# A two-helix minibinder on the iron dicitrate transport regulator FecR

## The covered surface

The binder lay across a composite surface of FecR from Gammaproteobacteria. Helices near the target's N terminus supplied one side, and strands and helices from its C-terminal region supplied the other. Both mixed hydrophobic patches with charged side chains.

Target sequence: MSKPIAPDTVAQQAIEWMVHLHSGEMSDAQRSDFERWRAEHHSHELACRRIEKALGHVPQVAAEPSLRKTLNGTGGRRQFLTNALAIATIVSTGGWFYNRHTPLTGLLADLHTATGERTTTHLADGSVLTLNARSSVDVKFDAHRRHLYLTKGQIYIDAQPARTPLVITTADGEISMHSGAFTVSVRSDGTRVAALSQAAQISARNLSTQLLTGQGVLFNNQGIFPRQIAVNSESAWVNGFIEVNDQPLGTLIEAFRDYRTGIVRVSPEAAKLRVSGVFPLDNTDYALEALAQTMPVVITRTSGYWVSISKS

Starting design, a 69-residue minibinder: MSELVEEMLEILIEISALIQRRREELERSGGDGDPEAARKLRNAERFYRLMKRRFFAAVERDRARRRRQ

Co-folded model of the target and the binder:
Amino acid sequence: MSKPIAPDTVAQQAIEWMVHLHSGEMSDAQRSDFERWRAEHHSHELACRRIEKALGHVPQVAAEPSLRKTLNGTGGRRQFLTNALAIATIVSTGGWFYNRHTPLTGLLADLHTATGERTTTHLADGSVLTLNARSSVDVKFDAHRRHLYLTKGQIYIDAQPARTPLVITTADGEISMHSGAFTVSVRSDGTRVAALSQAAQISARNLSTQLLTGQGVLFNNQGIFPRQIAVNSESAWVNGFIEVNDQPLGTLIEAFRDYRTGIVRVSPEAAKLRVSGVFPLDNTDYALEALAQTMPVVITRTSGYWVSISKS
Amino acid sequence: MSELVEEMLEILIEISALIQRRREELERSGGDGDPEAARKLRNAERFYRLMKRRFFAAVERDRARRRRQ
Repeated sequence: MSKPIAPDTVAQQAIEWMVHLHSGEMSDAQRSDFERWRAEHHSHELACRRIEKALGHVPQVAAEPSLRKTLNGTGGRRQFLTNALAIATIVSTGGWFYNRHTPLTGLLADLHTATGERTTTHLADGSVLTLNARSSVDVKFDAHRRHLYLTKGQIYIDAQPARTPLVITTADGEISMHSGAFTVSVRSDGTRVAALSQAAQISARNLSTQLLTGQGVLFNNQGIFPRQIAVNSESAWVNGFIEVNDQPLGTLIEAFRDYRTGIVRVSPEAAKLRVSGVFPLDNTDYALEALAQTMPVVITRTSGYWVSISKS
Repeated sequence: MSELVEEMLEILIEISALIQRRREELERSGGDGDPEAARKLRNAERFYRLMKRRFFAAVERDRARRRRQ
């Protein structure tokens, strides 16, 4: 039984066909059915081309030059995806503008970010520092030191090699590195660090350890505790995305709270639901709608600034 | 963020919705599980992981390009 043709239904049908195609389980009859469906309407071809572009060119597209010519000469390819596309465009443009590099920061500075604000700056040594929303960093560079004091929130640092190591100090301890990319987060349970490209030294109380590329730790007054990380997930927020991999929904909602004003409540039952996915931080209303489409939750909005999330 | 990265994010959300529908379908098949429904779910999850890898590679290429500029 074929589905009726509708804007969102065409996009979903194309996804289903592409999943079948890439499963390796598509029979010759099913492949003929796909080719017939794809040719049935220009919107079907456009939906497939969008996915193929994302995959880096599917061979059947490359083998049909007339389809390439048709797509190049056709406008309005996005009418069937307008709602999702418009929201994604706004979010991406907004995130792009807010994440632009700022001028060089001097040797001493107090850096702060507001709710929903991300800033990137170049430090005096050429290192690149990005502050996530609701973050505070004091820069203290001098002839002998490259020191950052992270008092609140989260940073990404891409440290330039220099004569002296770059040291990041929090209330829980210190992270020292010669170069490389790291994320550092101050949390209520301690300081979390992820090594994205190079090794660093972690010092907390009288304990120390080396943090190797691809590793993470949480350190506090109780010790230094290993944490598994996914490198791309740890730095996704730098570009305006949060990726979660089998994490409690509550973790995702905490990130959204940094990007919006008002109250977001999540029921204890909903907070424990496991979520995996990629969500935009620069439009959390869209992110919440995407969440409602993909998880068994109900999102209720009251008084404009109050959002409640419950298990459906 | 490039237009390609924006489109990839939209596709990831659409695949996530398909995964949710197939999880619901598997649950409706009863407690024993329908092997066909389970296979369809695994295929959608594999496709999601492929697209996600390409998404983050494209994001990293965009970041590298901006750093050189």

All structures and effects described here were computed, not measured. Each candidate carried swaps in the binder and was compared with the incumbent, the best design up to that point.

## Polar positions around the rim

The first candidate carried E3W/E7Y/R39F, and its predicted affinity decreased relative to the starting design. Trp3 in helix 1 reached target Lys53, and Tyr7 lay against target Arg50. However, binder Glu7 had formed a salt bridge with Lys53, and Arg39 in helix 2 had formed one with target Glu25. Aromatic rings could keep neither. The bridge from binder Glu14 to Arg50 also disappeared. Lost charge pairing plausibly outweighed the new packing, though no single swap could be blamed.

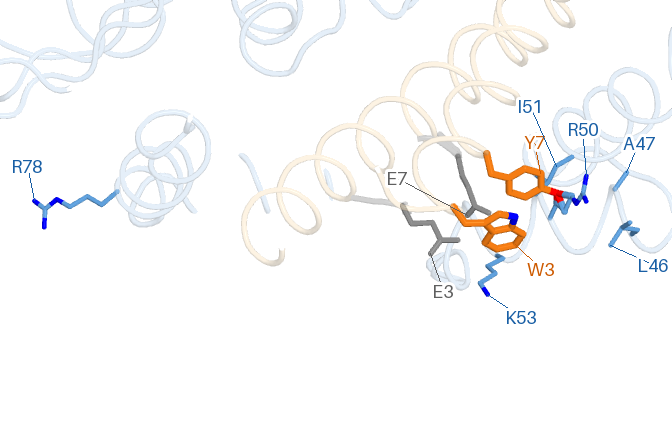
E7Y and E3W near target Arg50 and Lys53, with old side chains gray, new ones orange and target residues blue. In every panel, a dashed line is a polar contact in that particular model; only those that persist from model to model count as bonds in the text.

The effect of Q20N was predicted to be neutral for binding. Binder Gln20 had rested against target Thr294, which the shorter asparagine only grazed. That contact apparently mattered little in this setting, and the starting design remained the incumbent.

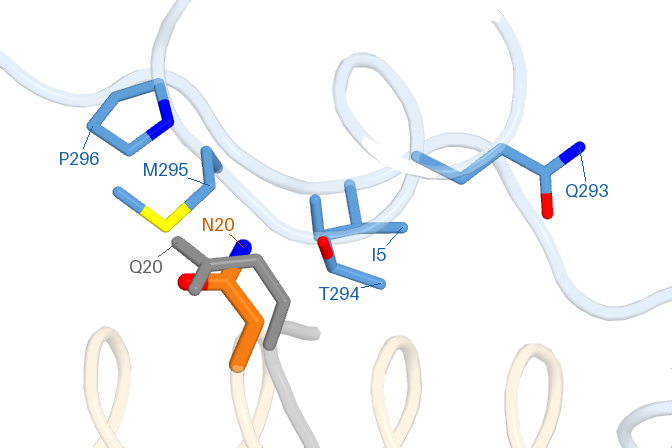
Q20N beside target Gln293, Thr294 and Met295.

## The hydrophobic face of helix 1

According to the model, L9Y/I13F/E25A likely enhanced binding. Binder Leu9 had contacted target Val278 and Pro280. Tyrosine kept both, added target Phe241 and hydrogen-bonded to the Val278 backbone, suiting a site where nonpolar side chains adjoin an accessible strand backbone. At binder position 13, phenylalanine retained target Ala290 and exchanged Tyr286 for Leu81. Binder position 25 made no lasting contact before or after. The aromatic swaps were therefore the likelier contributors, and all three changes entered the new incumbent.

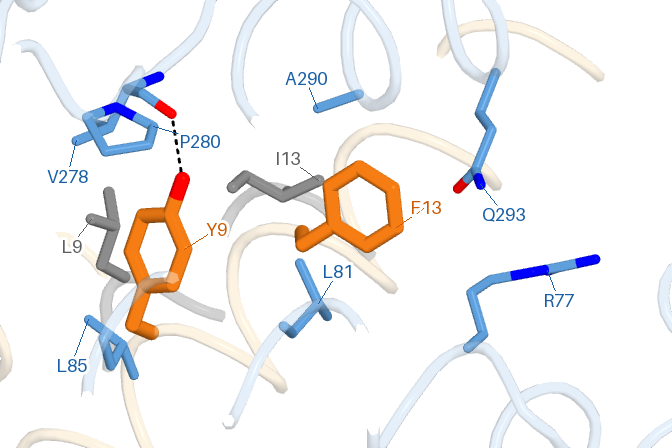
L9Y and I13F among target Leu81, Val278, Pro280 and Ala290.

With Q20N placed in this new background, predicted binding was weaker than for the incumbent. Asn20 left target Thr294 for Met295 and a hydrogen bond to the Ser276 backbone, while binder Arg23 paired with target Asp246. Across the interface, binder Glu14 lost its salt bridge to target Arg50, which may have offset those gains. The same swap had been harmless earlier, so its cost evidently depended on its surroundings.

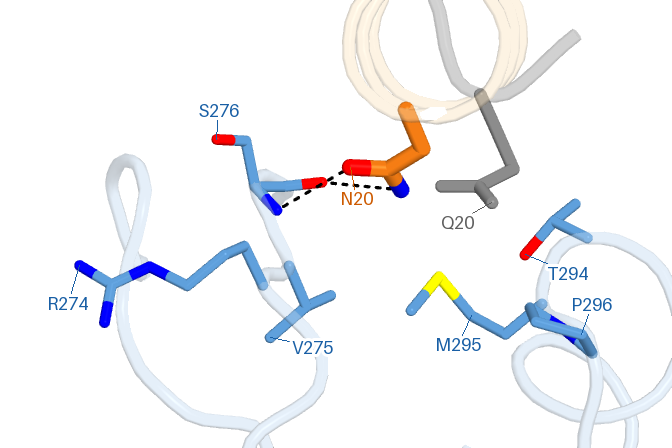
Q20N near target Ser276, Thr294 and Met295.

The reversion F13I lowered predicted affinity relative to the incumbent. Isoleucine returned to target Tyr286 and Ala290 and gave up Leu81. The binder shifted, and its Phe56 lost target Asn232. This single swap showed that Phe13 contributed in the improved design, perhaps because its ring spanned two target helices that isoleucine could not bridge.

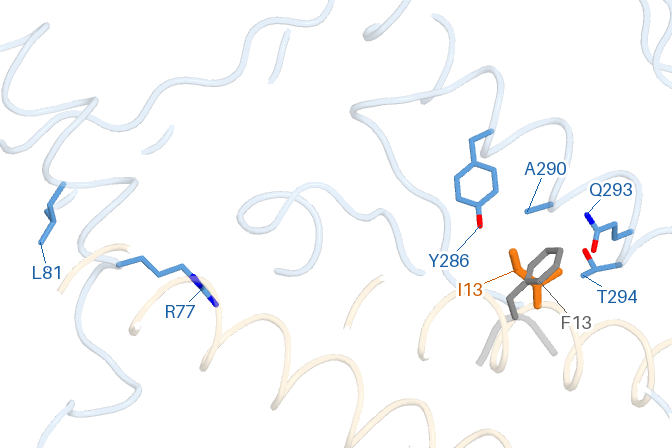
F13I amid target Leu81, Tyr286 and Ala290.

The combination E10P/L26A/N43Q was computed to be unfavorable for binding. Binder position 10 went from brushing target Arg50 to brushing Tyr286, and position 26 stayed clear of the target. Gln43 in helix 2 preserved the asparagine's contacts with target Ser23 and Glu25. These local changes explained little, but the binder moved, and its Glu14 lost both Ile15 and Arg50 of the target. Proline can distort a helix, although this candidate did not establish it as the cause.

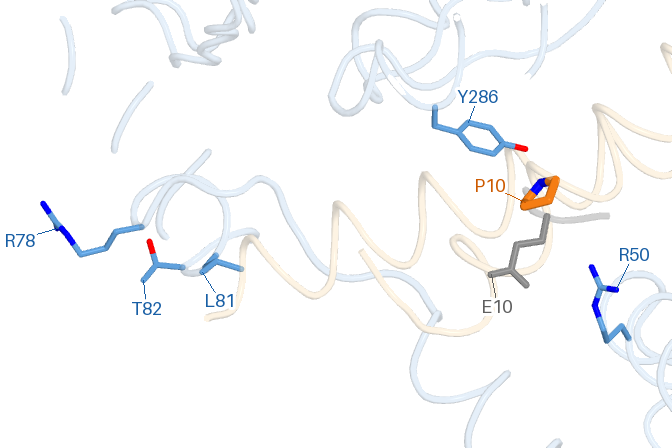
E10P near target Arg50, Leu81 and Tyr286.

The model indicated that E7L/Y9H/R54A likely diminished binding by a large margin. Leu7 packed against target Arg50 and Lys53 but could not replace the glutamate's salt bridge, which in this incumbent went to target Arg68. His9 kept the hydrogen bond to the target Val278 backbone but no longer packed against Phe241 or Val278. In helix 2, Ala54 touched target Val58 but surrendered the arginine's hydrogen bonds to the backbone of target Ala54 and Leu55. The binder also shifted. With several anchors altered together, the loss could not be apportioned.

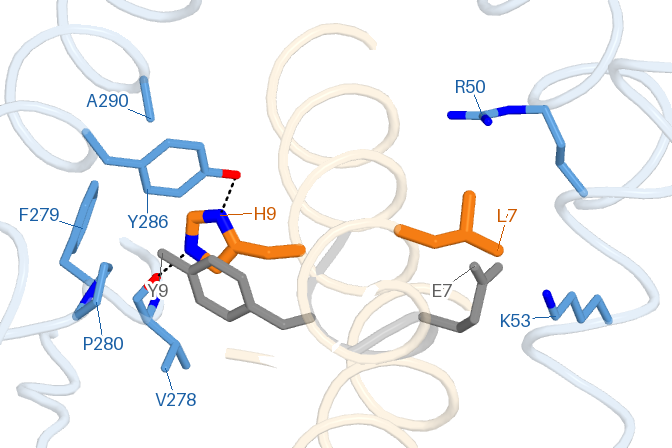
Y9H and E7L with target Arg50, Lys53, Val278, Pro280 and Tyr286.

## Position 10 and the contacts of helix 2

With E10R/R54K/F56M in place, binding was expected to be about the same as for the incumbent. Arg10 lay against target Tyr286 and hydrogen-bonded to it. Lys54 retained the bond to the target Leu55 backbone, as another long hydrogen-bond donor might. Met56 largely abandoned the phenylalanine's site among target Asn232, Ala236, Glu243 and Val278. As the binder repositioned, its Tyr9 and Phe13 both reached target Phe279, so gains and losses may have cancelled. The swaps were not retained.

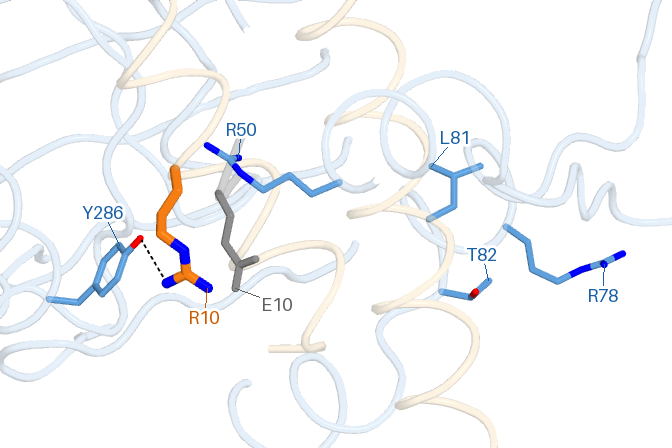
E10R beside target Arg50 and Tyr286.

For E10T/R22L/R39L, modelled affinity fell below the incumbent's. Thr10 also hydrogen-bonded to target Tyr286, while Leu22 lost the arginine's marginal contacts. Leu39 still touched target Glu25 but could not form a salt bridge, and in the shifted complex binder Arg54 lost its bond to the target Ala54 backbone. Both candidates with a nonpolar residue at position 39 had thus fared worse, suggesting a role for its charge, though each carried other swaps.

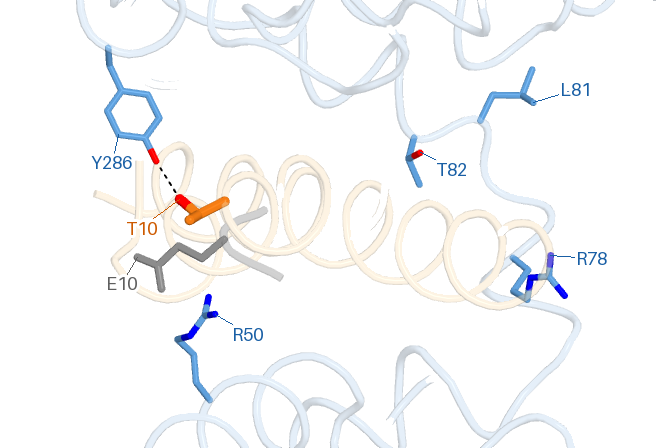
E10T near target Arg50, Leu81 and Tyr286.

The predicted effect of E3D/A44G/L50F was unfavorable. Asp3 lost a faint contact with target Arg68, Gly44 skimmed target Val19 as alanine had, and Phe50 met target Leu55 just as leucine had. The binder moved, and its Phe56 parted from target Asn232. The contacts offered no clear explanation, although glycine may have loosened helix 2.

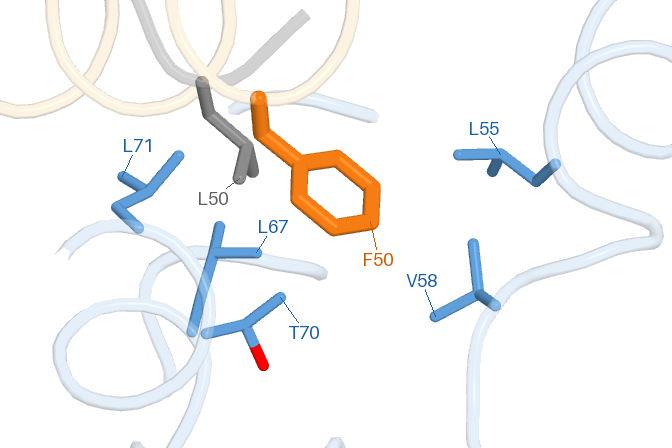
L50F near target Leu55, Val58 and Leu67.

## The region around target Glu243

In the model, M1A/L50F/K52R likely weakened binding. Ala1 lost the methionine's contact with target Phe241, whereas Phe50 added target His22. Arg52 kept the lysine's salt bridge to target Glu243 and traded a hydrogen bond with Asn245 for one with the Asn232 backbone. Added bulk on helix 2 brought no net benefit, though the shortened first residue could also have been responsible.

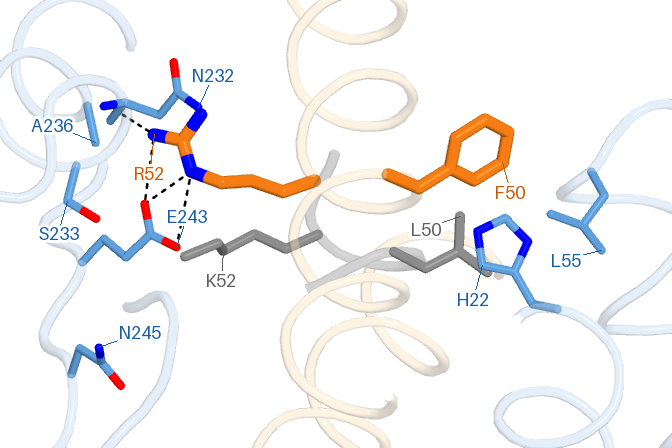
K52R and L50F with target His22, Leu55, Asn232, Glu243 and Asn245.

With K52S alone, predicted binding was stronger than for the incumbent. Serine gave up the lysine's salt bridge to target Glu243 and its bond to Asn245, making a simple hydrogen bond to Glu243 instead. The binder settled differently: its Tyr9 reached target Ile87, and its Glu10 gained target Ala84 and a salt bridge to Arg50. A small polar side chain may have allowed a fit that the long lysine obstructed. This candidate became the incumbent.

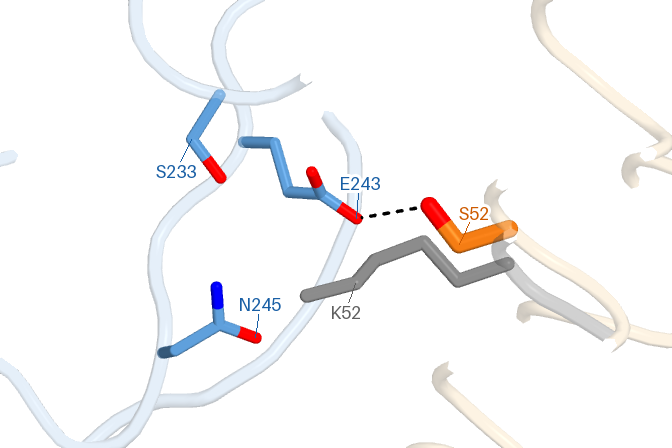
K52S beside target Glu243 and Asn245.

## The acidic stretch of helix 1

The candidate with E6L/E7F/E10H had lower predicted affinity than the incumbent. The three glutamates had formed salt bridges with a basic patch comprising target Arg50, Lys53 and Arg68. In their place, Leu6 met target Ala88, Phe7 lay against target Arg50 and Ile51, and His10 touched target Phe80 and Ala84 while hydrogen-bonding to target Asp8. These contacts apparently did not repay the removal of so much complementary charge.

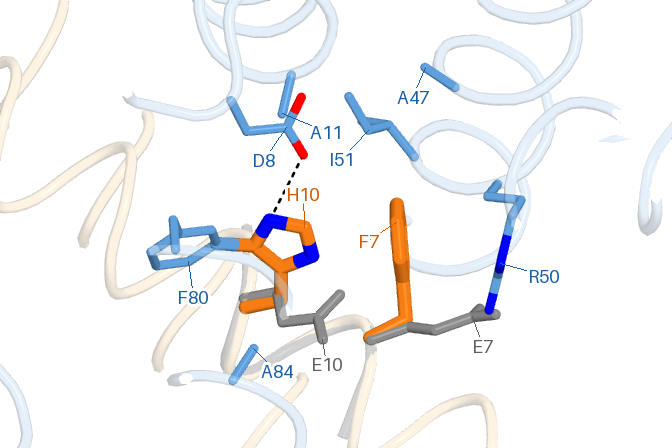
E10H and E7F among target Asp8, Arg50, Ile51, Phe80 and Ala84.

On its own, E10P was predicted to be neutral for binding, and it was not adopted. Proline lost the glutamate's contact with target Ala84 and its salt bridges to Arg50 and Arg68, and binder Tyr48 lost its packing against target Glu243. The contacts did not explain this tolerance. Glu10 seemed dispensable while binder Glu6 and Glu7 remained, and the result cautioned against blaming proline alone for the earlier decline.

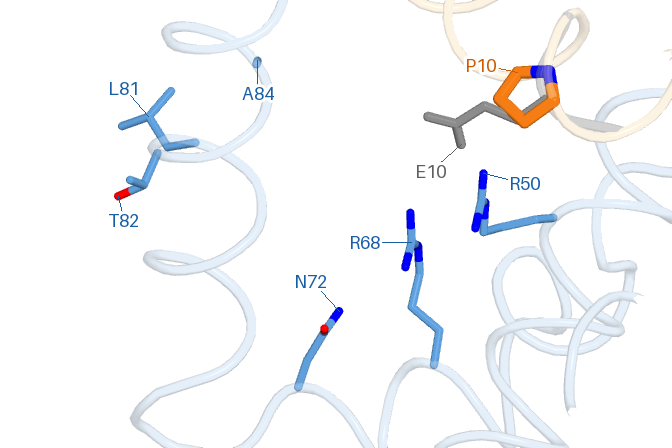
E10P near target Arg50, Arg68 and Ala84.

## The interface as a whole

The best design overall carried L9Y/I13F/E25A/K52S. It was predicted to bind better than the starting design, and its interface was modelled with confidence.

Final sequence: MSELVEEMYEILFEISALIQRRREALERSGGDGDPEAARKLRNAERFYRLMSRRFFAAVERDRARRRRQ

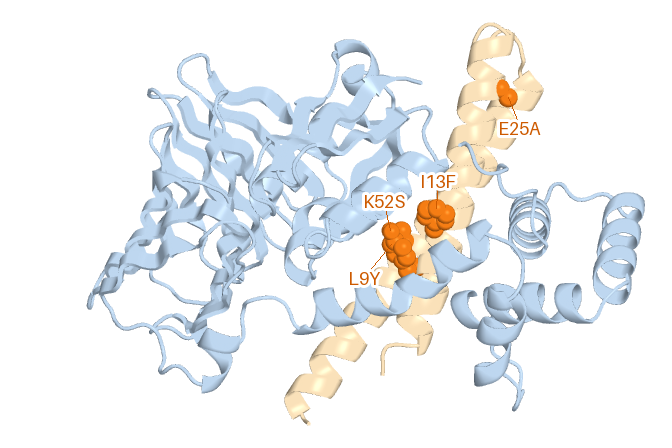
The final complex, with the target pale blue, the binder pale orange and side chains that differ from the start as orange spheres.

The predictions favored aromatic residues on helix 1: tyrosine at binder position 9, against target Ile87, Phe241 and the Val278 backbone, and phenylalanine at 13, against target Phe80, Ala290 and Thr294. At position 52 they favored a small hydrogen-bonding serine over lysine facing target Glu243. Binder Phe47, Met51 and Phe55 supplied further hydrophobic packing but were never varied.

Evidence from combined swaps, which was less certain, favored acidic residues at binder positions 6 and 7 facing target Arg68 and Lys53, arginine at 39 facing target Glu25, and a long donor at 54 reaching the target Leu55 backbone. The predictions argued against replacing those charges with hydrophobic groups, shortening Gln20 in the improved background, or shrinking the side chains at 9 and 13.